User: The target is small ribosomal subunit protein bS6: MSELKDNIRLFETVYIIRPNLDEEGVDKTIEAVEEFMKGQNCEILSTEKKGRKRLAYEVKKMRDGYYVHTVFKAGPEAIAQLKRMMSLSEDVIRELTIAVPKAALEAQA

The starting nanobody, numbered sequentially rather than by an antibody scheme, is: QLQLVESGGGLVQAGGSLRLSCTASGSTFSMGWFRQGPGKEREFVAVINVIFGRTYYVDSVKGRFTISRDNAKNTLYLQMNSLKSEDTAVYYCAAVDDKNDPDNWYWGKGTRVTVSS

Here is the predicted structure of the unmutated complex.
């Protein structure tokens, strides 16, 4: 059945937009990412504009820029496509996407 | 393979507090706590993601339990306050490593928490 999506999981992504973009450029970049996600059948739950900063967290090298945090549901194919899209973007300089347990989604509902 | 070692379990009176720790042998993208009470299935308690430290909790522990992580020590914590008898369980540390495979969780041996009336 096309309505059954056995591999849908909750994800969080942080991506960093190049620091030299103005607010309009940031907004257009976010819009492009979210339009791409919707085209990959992602269900976006929230997007937060974290603003210009550098994370203190050391899991992966992070840089100065405009940080965006999106929580969404997706299948594994959509994740691969999203990572590719962001790696090819001239305006997204970094991304990190993390899976969240399905039980955590149900607890948050 | 990622190794997880829990500690901090014990006996505590209802209304009391306890802090669990879990040290990971390598990099993780998500770490969390699950628990299994007597005669029950293992249930989700809390998880923390490493990017912004975003946390998720099961409703029954919201406001009482706090998950946190010390990245320098590669150590996960669960601060459990206002403990109730229904919190009695074996608490398991769980993690997804830096391959970020949500179907491949690593599990610790568990630490027992007993809450007496």
């Amino acid at each position: 059945m096309s309505e059954l999506k056995d591999n849908i999981r909750l994800f969080e992504t942080v991506y960093i937009i190049r620091p030299n973009l103005d607010e309009e450029g940031v907004d257009k970049t976010i819009e492009a990412v979210e339009e791409f996600m919707k085209g990959q059948n992602c269900e976006i739950l929230s997007t937060e504009k974290k603003g210009r900063k550098r994370l203190a967290y050391e899991v992966k090298k992070m840089r100065d820029g405009y940080y965006v945090h999106t929580v969404f549901k997706a299948g594994p194919e959509a994740i691969a496509q999203l990572k590719r899209m962001m790696s090819l973007s001239e305006d997204v300089i970094r991304e990190l996407t993390i899976a969240v347990p399905k039980a955590a989604l149900e607890a948050q509902a | 393979q990622l190794q997880l070692v829990e500690s901090g379990g014990g006996l505590v009176q209802a209304g009391g507090s306890l802090r669990l720790s879990c040290t990971a042998s390598g990099s993780t993208f998500s770490m969390g706590w699950f628990r299994q009470g007597p005669g029950k299935e293992r249930e989700f308690v809390a998880v923390i993601n490493v990017i912004f430290g975003r946390t998720y909790y099961v409703d029954s522990v919201k406001g009482r339990f706090t998950i946190s992580r010390d990245n320098a020590k590669n150590t996960l914590y669960l601060q459990m306050n206002s403990l109730k008898s229904e919190d009695t369980a074996v608490y398991y540390c769980a993690a997804v490593d830096d391959k970020n495979d949500p179907d491949n969780w690593y599990w610790g041996k568990g630490t027992r928490v007993t809450v007496s009336s």

Expert: Every structure and every effect on binding here is a computational prediction, not a measurement.

User: The first round combines binder changes F52->P, R54->K and Y56->W. F52 touches target V14, K50, L55 and H69. R54 touches target H69 and forms a salt bridge with E12. Y56 hydrogen-bonds to target E12 and touches L10, V100, A104 and Q108. In which direction does this push binding?

Expert: Downward, in the prediction, with no reliable bound structure. Losing an aromatic ring while altering two partners of target E12 may be responsible, but the effects cannot be separated.

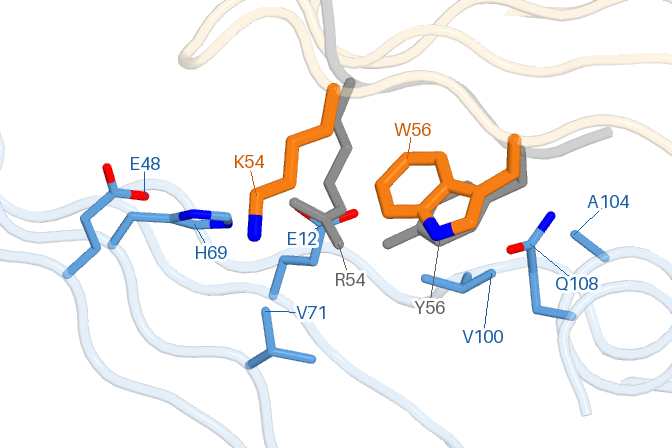
Binder Y56->W and R54->K near target E12, H69 and V100, with old side chains gray, new ones orange and target residues blue. Here and below, any dashes link polar atoms that lie close in one sampled model; the text counts only contacts that most of the models share.

User: If you tried Y56->M alone, replacing that hydrogen-bond partner of target E12, what would you anticipate?

Expert: A predicted decline, with the binder's placement uncertain. Methionine is hydrophobic but has neither ring nor hydroxyl, so it probably cannot match tyrosine's combination of packing and hydrogen bonding.

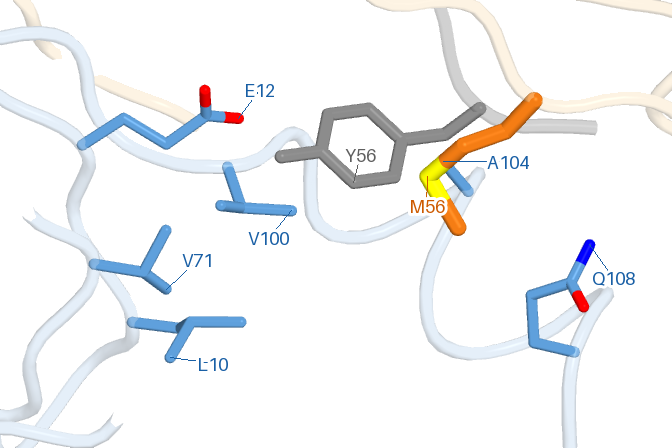
Binder Y56->M near target L10, E12, V100 and A104.

User: Can I order R54->E, P102->Y and W105->V together without losing binding? R54 pairs with target E12, P102 touches target R9 and A99, and W105 rests on target P101.

Expert: No, binding is predicted to drop, and no dependable arrangement emerges. Glutamate could repel target E12, though the other changes may also contribute.

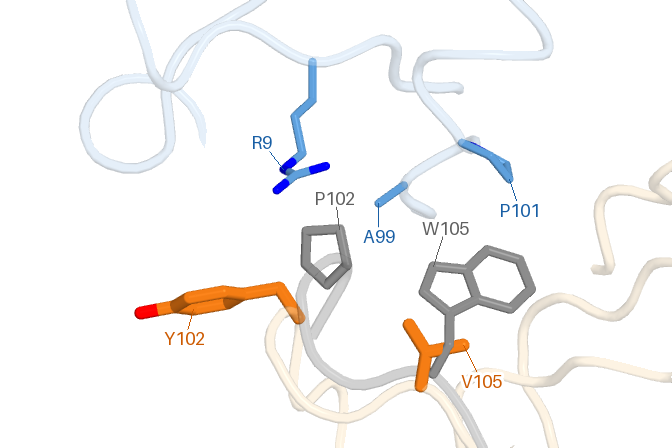
Binder P102->Y and W105->V, overlaid on the earlier pose, near target R9, A99 and P101.

User: Do V50->L, R54->W and D103->S leave binding intact? V50 grazes target Y57 and I98, while R54 and D103 form salt bridges with target E12 and R9, respectively.

Expert: No, they impair modelled binding and leave the docking unresolved. Removing the binder's charge from both salt bridges is a plausible cause.

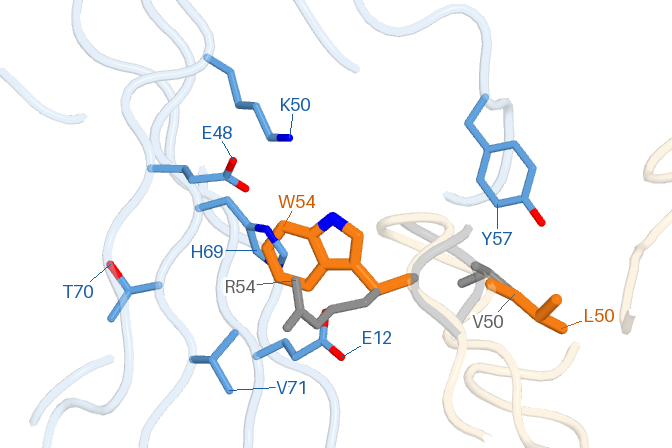
Binder R54->W and V50->L, overlaid on the earlier pose, near target E12, Y57 and H69.

User: Evaluate R54->T alone, replacing the arginine against target E12 and H69: better binder, worse or equivalent?

Expert: A worse binder by prediction, again without a trustworthy placement. Short, neutral threonine probably lacks the reach and charge that suit target E12. The starting design remains the current lead.

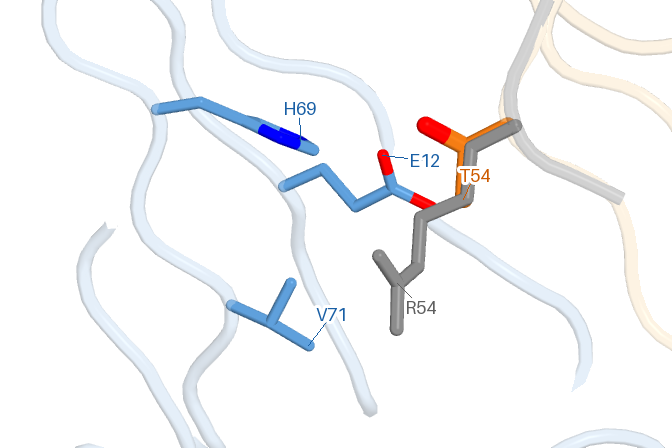
Binder R54->T, overlaid on the earlier pose, near target E12, H69 and V71.

User: Binder F29 lies against target V59, L96 and I98. Which way does F29->E push binding?

Expert: Upward, as computed, making this the current lead. Of those contacts, E29 keeps only I98, and the binder shifts. Binder F34 gains target A103, and binder F52 gains target E12 and L96. Binder V47 and I51 lose target P101 and V14, respectively, and binder N49 loses its hydrogen bond to target E12. The benefit may come from this repositioning more than from glutamate's own contact.

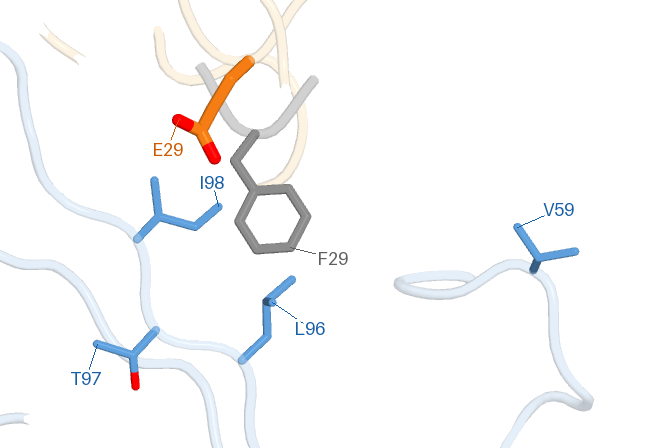
Binder F29->E near target V59, L96 and I98.

User: Binder N49 now only brushes target E12 and I98. What would you anticipate from N49->V?

Expert: A predicted improvement, carried forward in the current lead. V49 settles against target E12, I98 and V100, while binder I51 trades target I98 for E58. With asparagine's hydrogen bond already gone, a small hydrophobic side chain likely suits this partly nonpolar patch better.

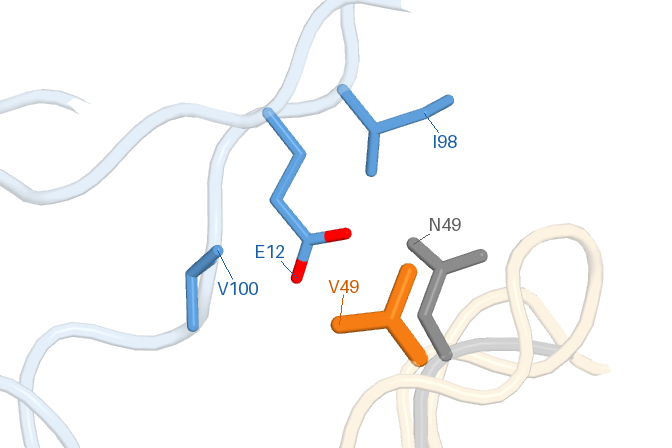
Binder N49->V near target E12, I98 and V100.

User: Binder E29 touches target I98. Can I order E29->L without worrying about binding?

Expert: No, binding is expected to fall. Leucine still touches target I98, but binder I51 loses target E58, so the cost may be indirect.

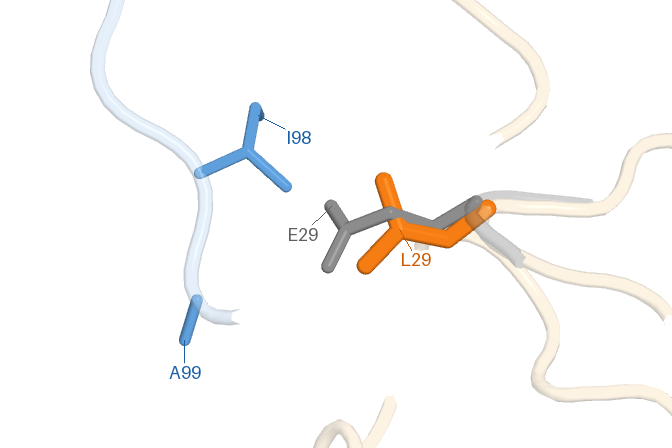
Binder E29->L near target I98 and A99.

User: Does E29->I, at that same contact with target I98, leave binding intact?

Expert: No, it severely impairs predicted binding. Isoleucine meets target L96 and I98, and the binder moves. Binder I51 gains target L55, binder F52 exchanges target E12 and Y57 for K50, and binder S30 leaves target P101. That rearrangement may outweigh the added hydrophobic contact.

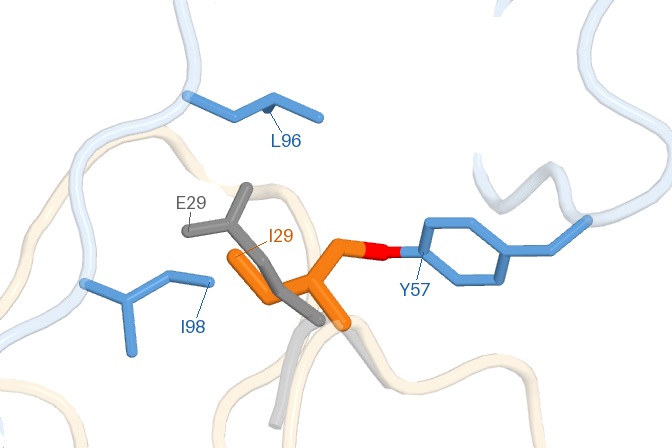
Binder E29->I near target Y57, L96 and I98, with the old binder overlaid on the new pose.

User: Binder S27 just skims target E58. Evaluate S27->N: better, worse or equivalent?

Expert: About equivalent in the prediction. Asparagine makes no lasting target contact, suggesting that this position contributes little. The current lead keeps S27.

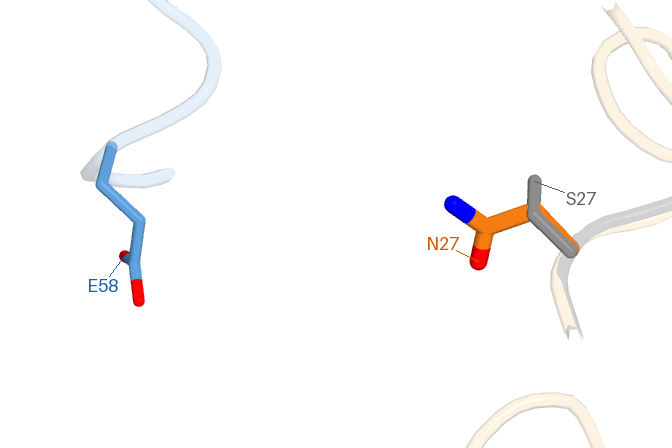
Binder S27->N near target E58.

User: In which direction does E29->M, replacing the glutamate against target I98, push binding?

Expert: Sharply downward, as modelled. Methionine keeps target I98, while binder I51 loses target E58. Leucine does the same, so the contacts do not explain this larger drop.

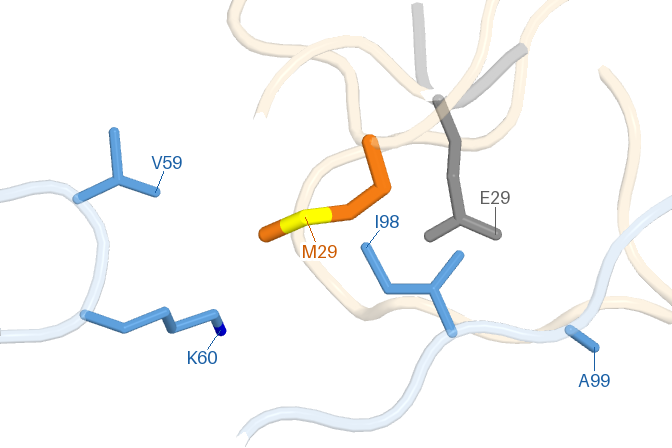
Binder E29->M near target V59, K60, I98 and A99.

User: What would you anticipate from E29->F, S30->A and D97->E together? E29 touches target I98, S30 touches target P101, and D97 has no consistent target partner.

Expert: An improvement in computed binding, and all three enter the current lead. F29 touches target I98, A30 only grazes target P101, and E97 still has no regular partner. Binder V49 loses target E12. These contacts offer no clear explanation, and no single change can take the credit.

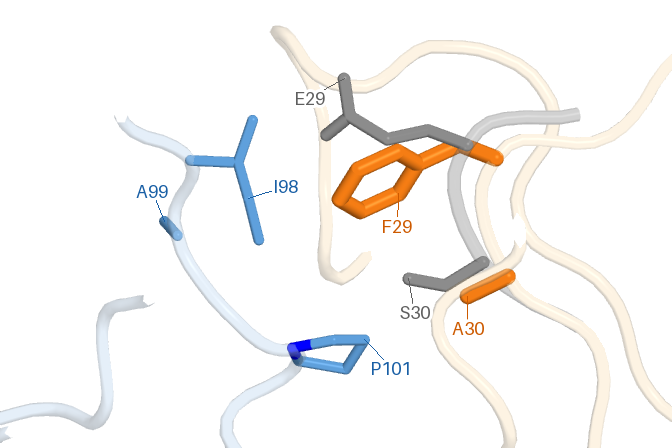
Binder E29->F and S30->A near target I98, A99 and P101.

User: Binder V47 makes only glancing contact with target A104. Can I order V47->W without losing binding?

Expert: No, a large loss is predicted, with no convincing bound structure. Light contact need not mean spare room, and tryptophan is probably too bulky here.

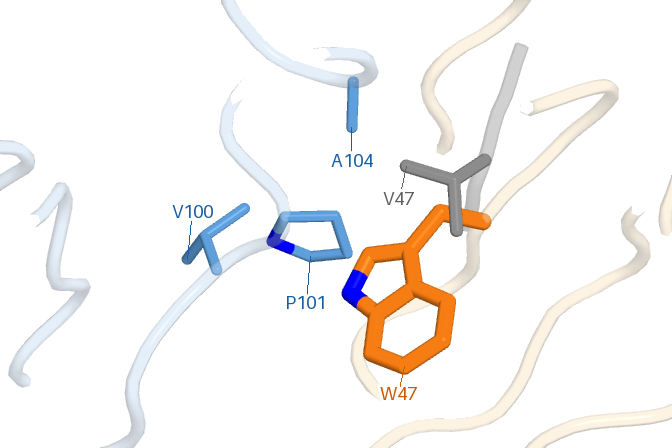
Binder V47->W near target V100, P101 and A104.

User: Do R54->N, Y56->F and V96->K leave binding intact? R54 now touches target E12 and V71. Y56 hydrogen-bonds to target E12 and touches L10, V71, V100 and A104. V96 brushes target P101.

Expert: No, predicted binding suffers greatly, and the placement becomes unreliable. Shortening arginine and removing tyrosine's hydroxyl could deprive target E12 of its partners, though the new lysine may also matter.

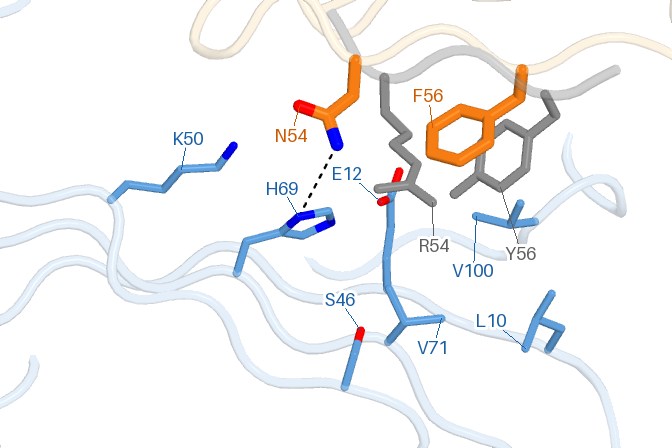
Binder Y56->F and R54->N near target L10, E12, V71 and V100.

User: Binder D103 forms a salt bridge with target R9 and lies against target K102, hydrogen-bonding to its backbone. Evaluate D103->Q: better, worse or equivalent?

Expert: A much worse binder by prediction, with no settled docking. Glutamine removes the negative charge that complements target R9, and its extra length may spoil the backbone hydrogen bond.

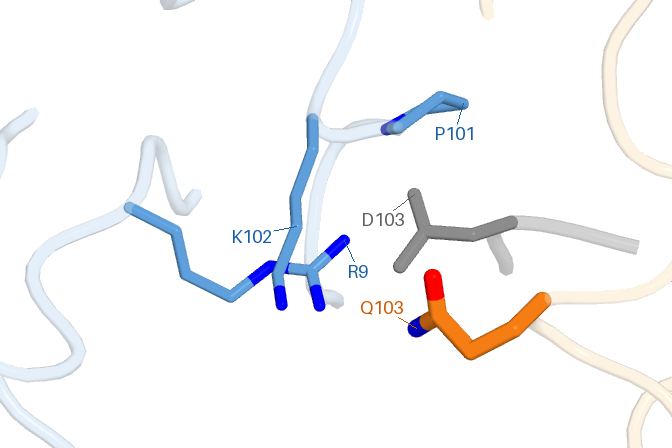
Binder D103->Q, overlaid on the earlier pose, near target R9, P101 and K102.

User: Binder P102 rests on target A99. Which way does P102->M push binding?

Expert: Downward, in the model. Methionine reaches target I98, A99 and P101, and binder K99 gains target L96. However, binder F52 loses target Y57, and binder Y56 loses its packing against target E12. Proline's rigidity may support the loop in a way that extra contacts cannot replace.

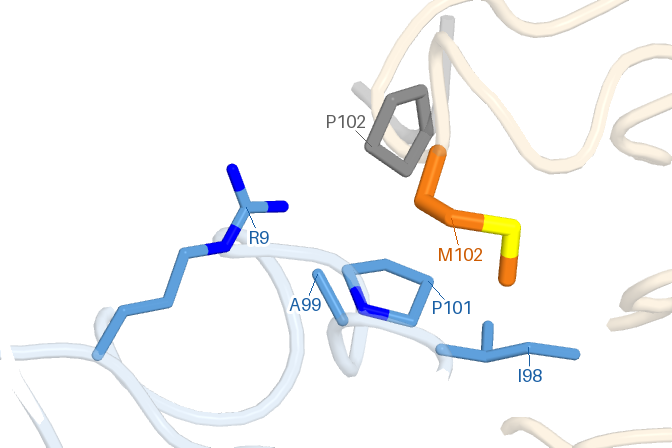
Binder P102->M near target R9, I98, A99 and P101.

User: What would you anticipate from F29->Y, P102->W and W105->V? The old residues touch target I98, A99 and P101, respectively.

Expert: A steep predicted decline, with contacts too uncertain to read. Losing proline's constraint or the tryptophan face against target P101 could contribute, as could the added hydroxyl at binder position 29.

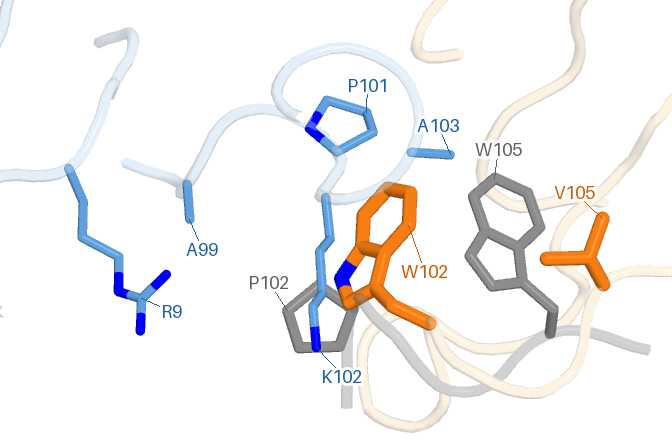
Binder P102->W and W105->V near target R9, A99 and P101.

User: Which design ranks best overall, and what does this target want from a binder?

Expert: The current lead, carrying S30->A, N49->V and D97->E, is predicted to bind far better than the start, with a confidently modelled interface. Its sequence is: QLQLVESGGGLVQAGGSLRLSCTASGSTFAMGWFRQGPGKEREFVAVIVVIFGRTYYVDSVKGRFTISRDNAKNTLYLQMNSLKSEDTAVYYCAAVEDKNDPDNWYWGKGTRVTVSS

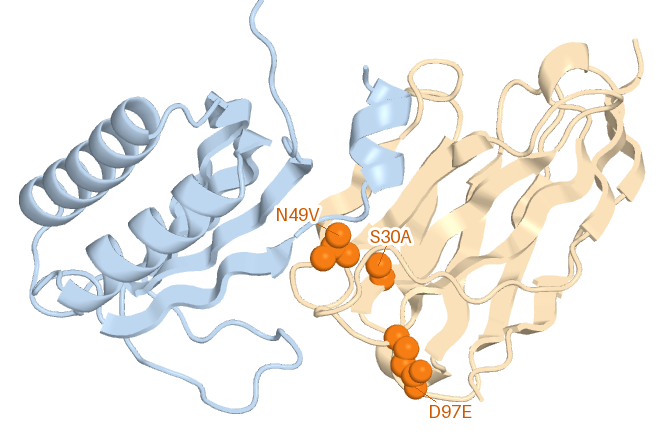
The whole final complex, with the target pale blue, the binder pale orange and side chains that differ from the start as orange spheres.

The predictions favor hydrophobic coverage of the target's strands, with specific partners for its charged residues. Around target E12, they favor a long, positive arginine at binder position 54 and a hydrogen-bonding tyrosine at 56. At binder position 103, they favor a short, negative aspartate that engages both target R9 and the backbone of target K102.

For packing, they favor small, nonpolar binder V49 against target V100 and rigid binder P102 against target A99. Binder F52 spreads over target V14, H69, L96 and their neighbors, binder W105 covers target P101, and binder F34 and F44 meet the target helix around A103, although no round isolates these aromatic residues.

Binder position 29 depends on context: glutamate beats phenylalanine in the starting design, yet phenylalanine returns alongside A30 and E97, while leucine, isoleucine and methionine all trail glutamate. The predictions argue against tryptophan's bulk at binder position 47, against replacing binder R54, Y56, P102 or D103, and against assuming that more contacts mean stronger binding.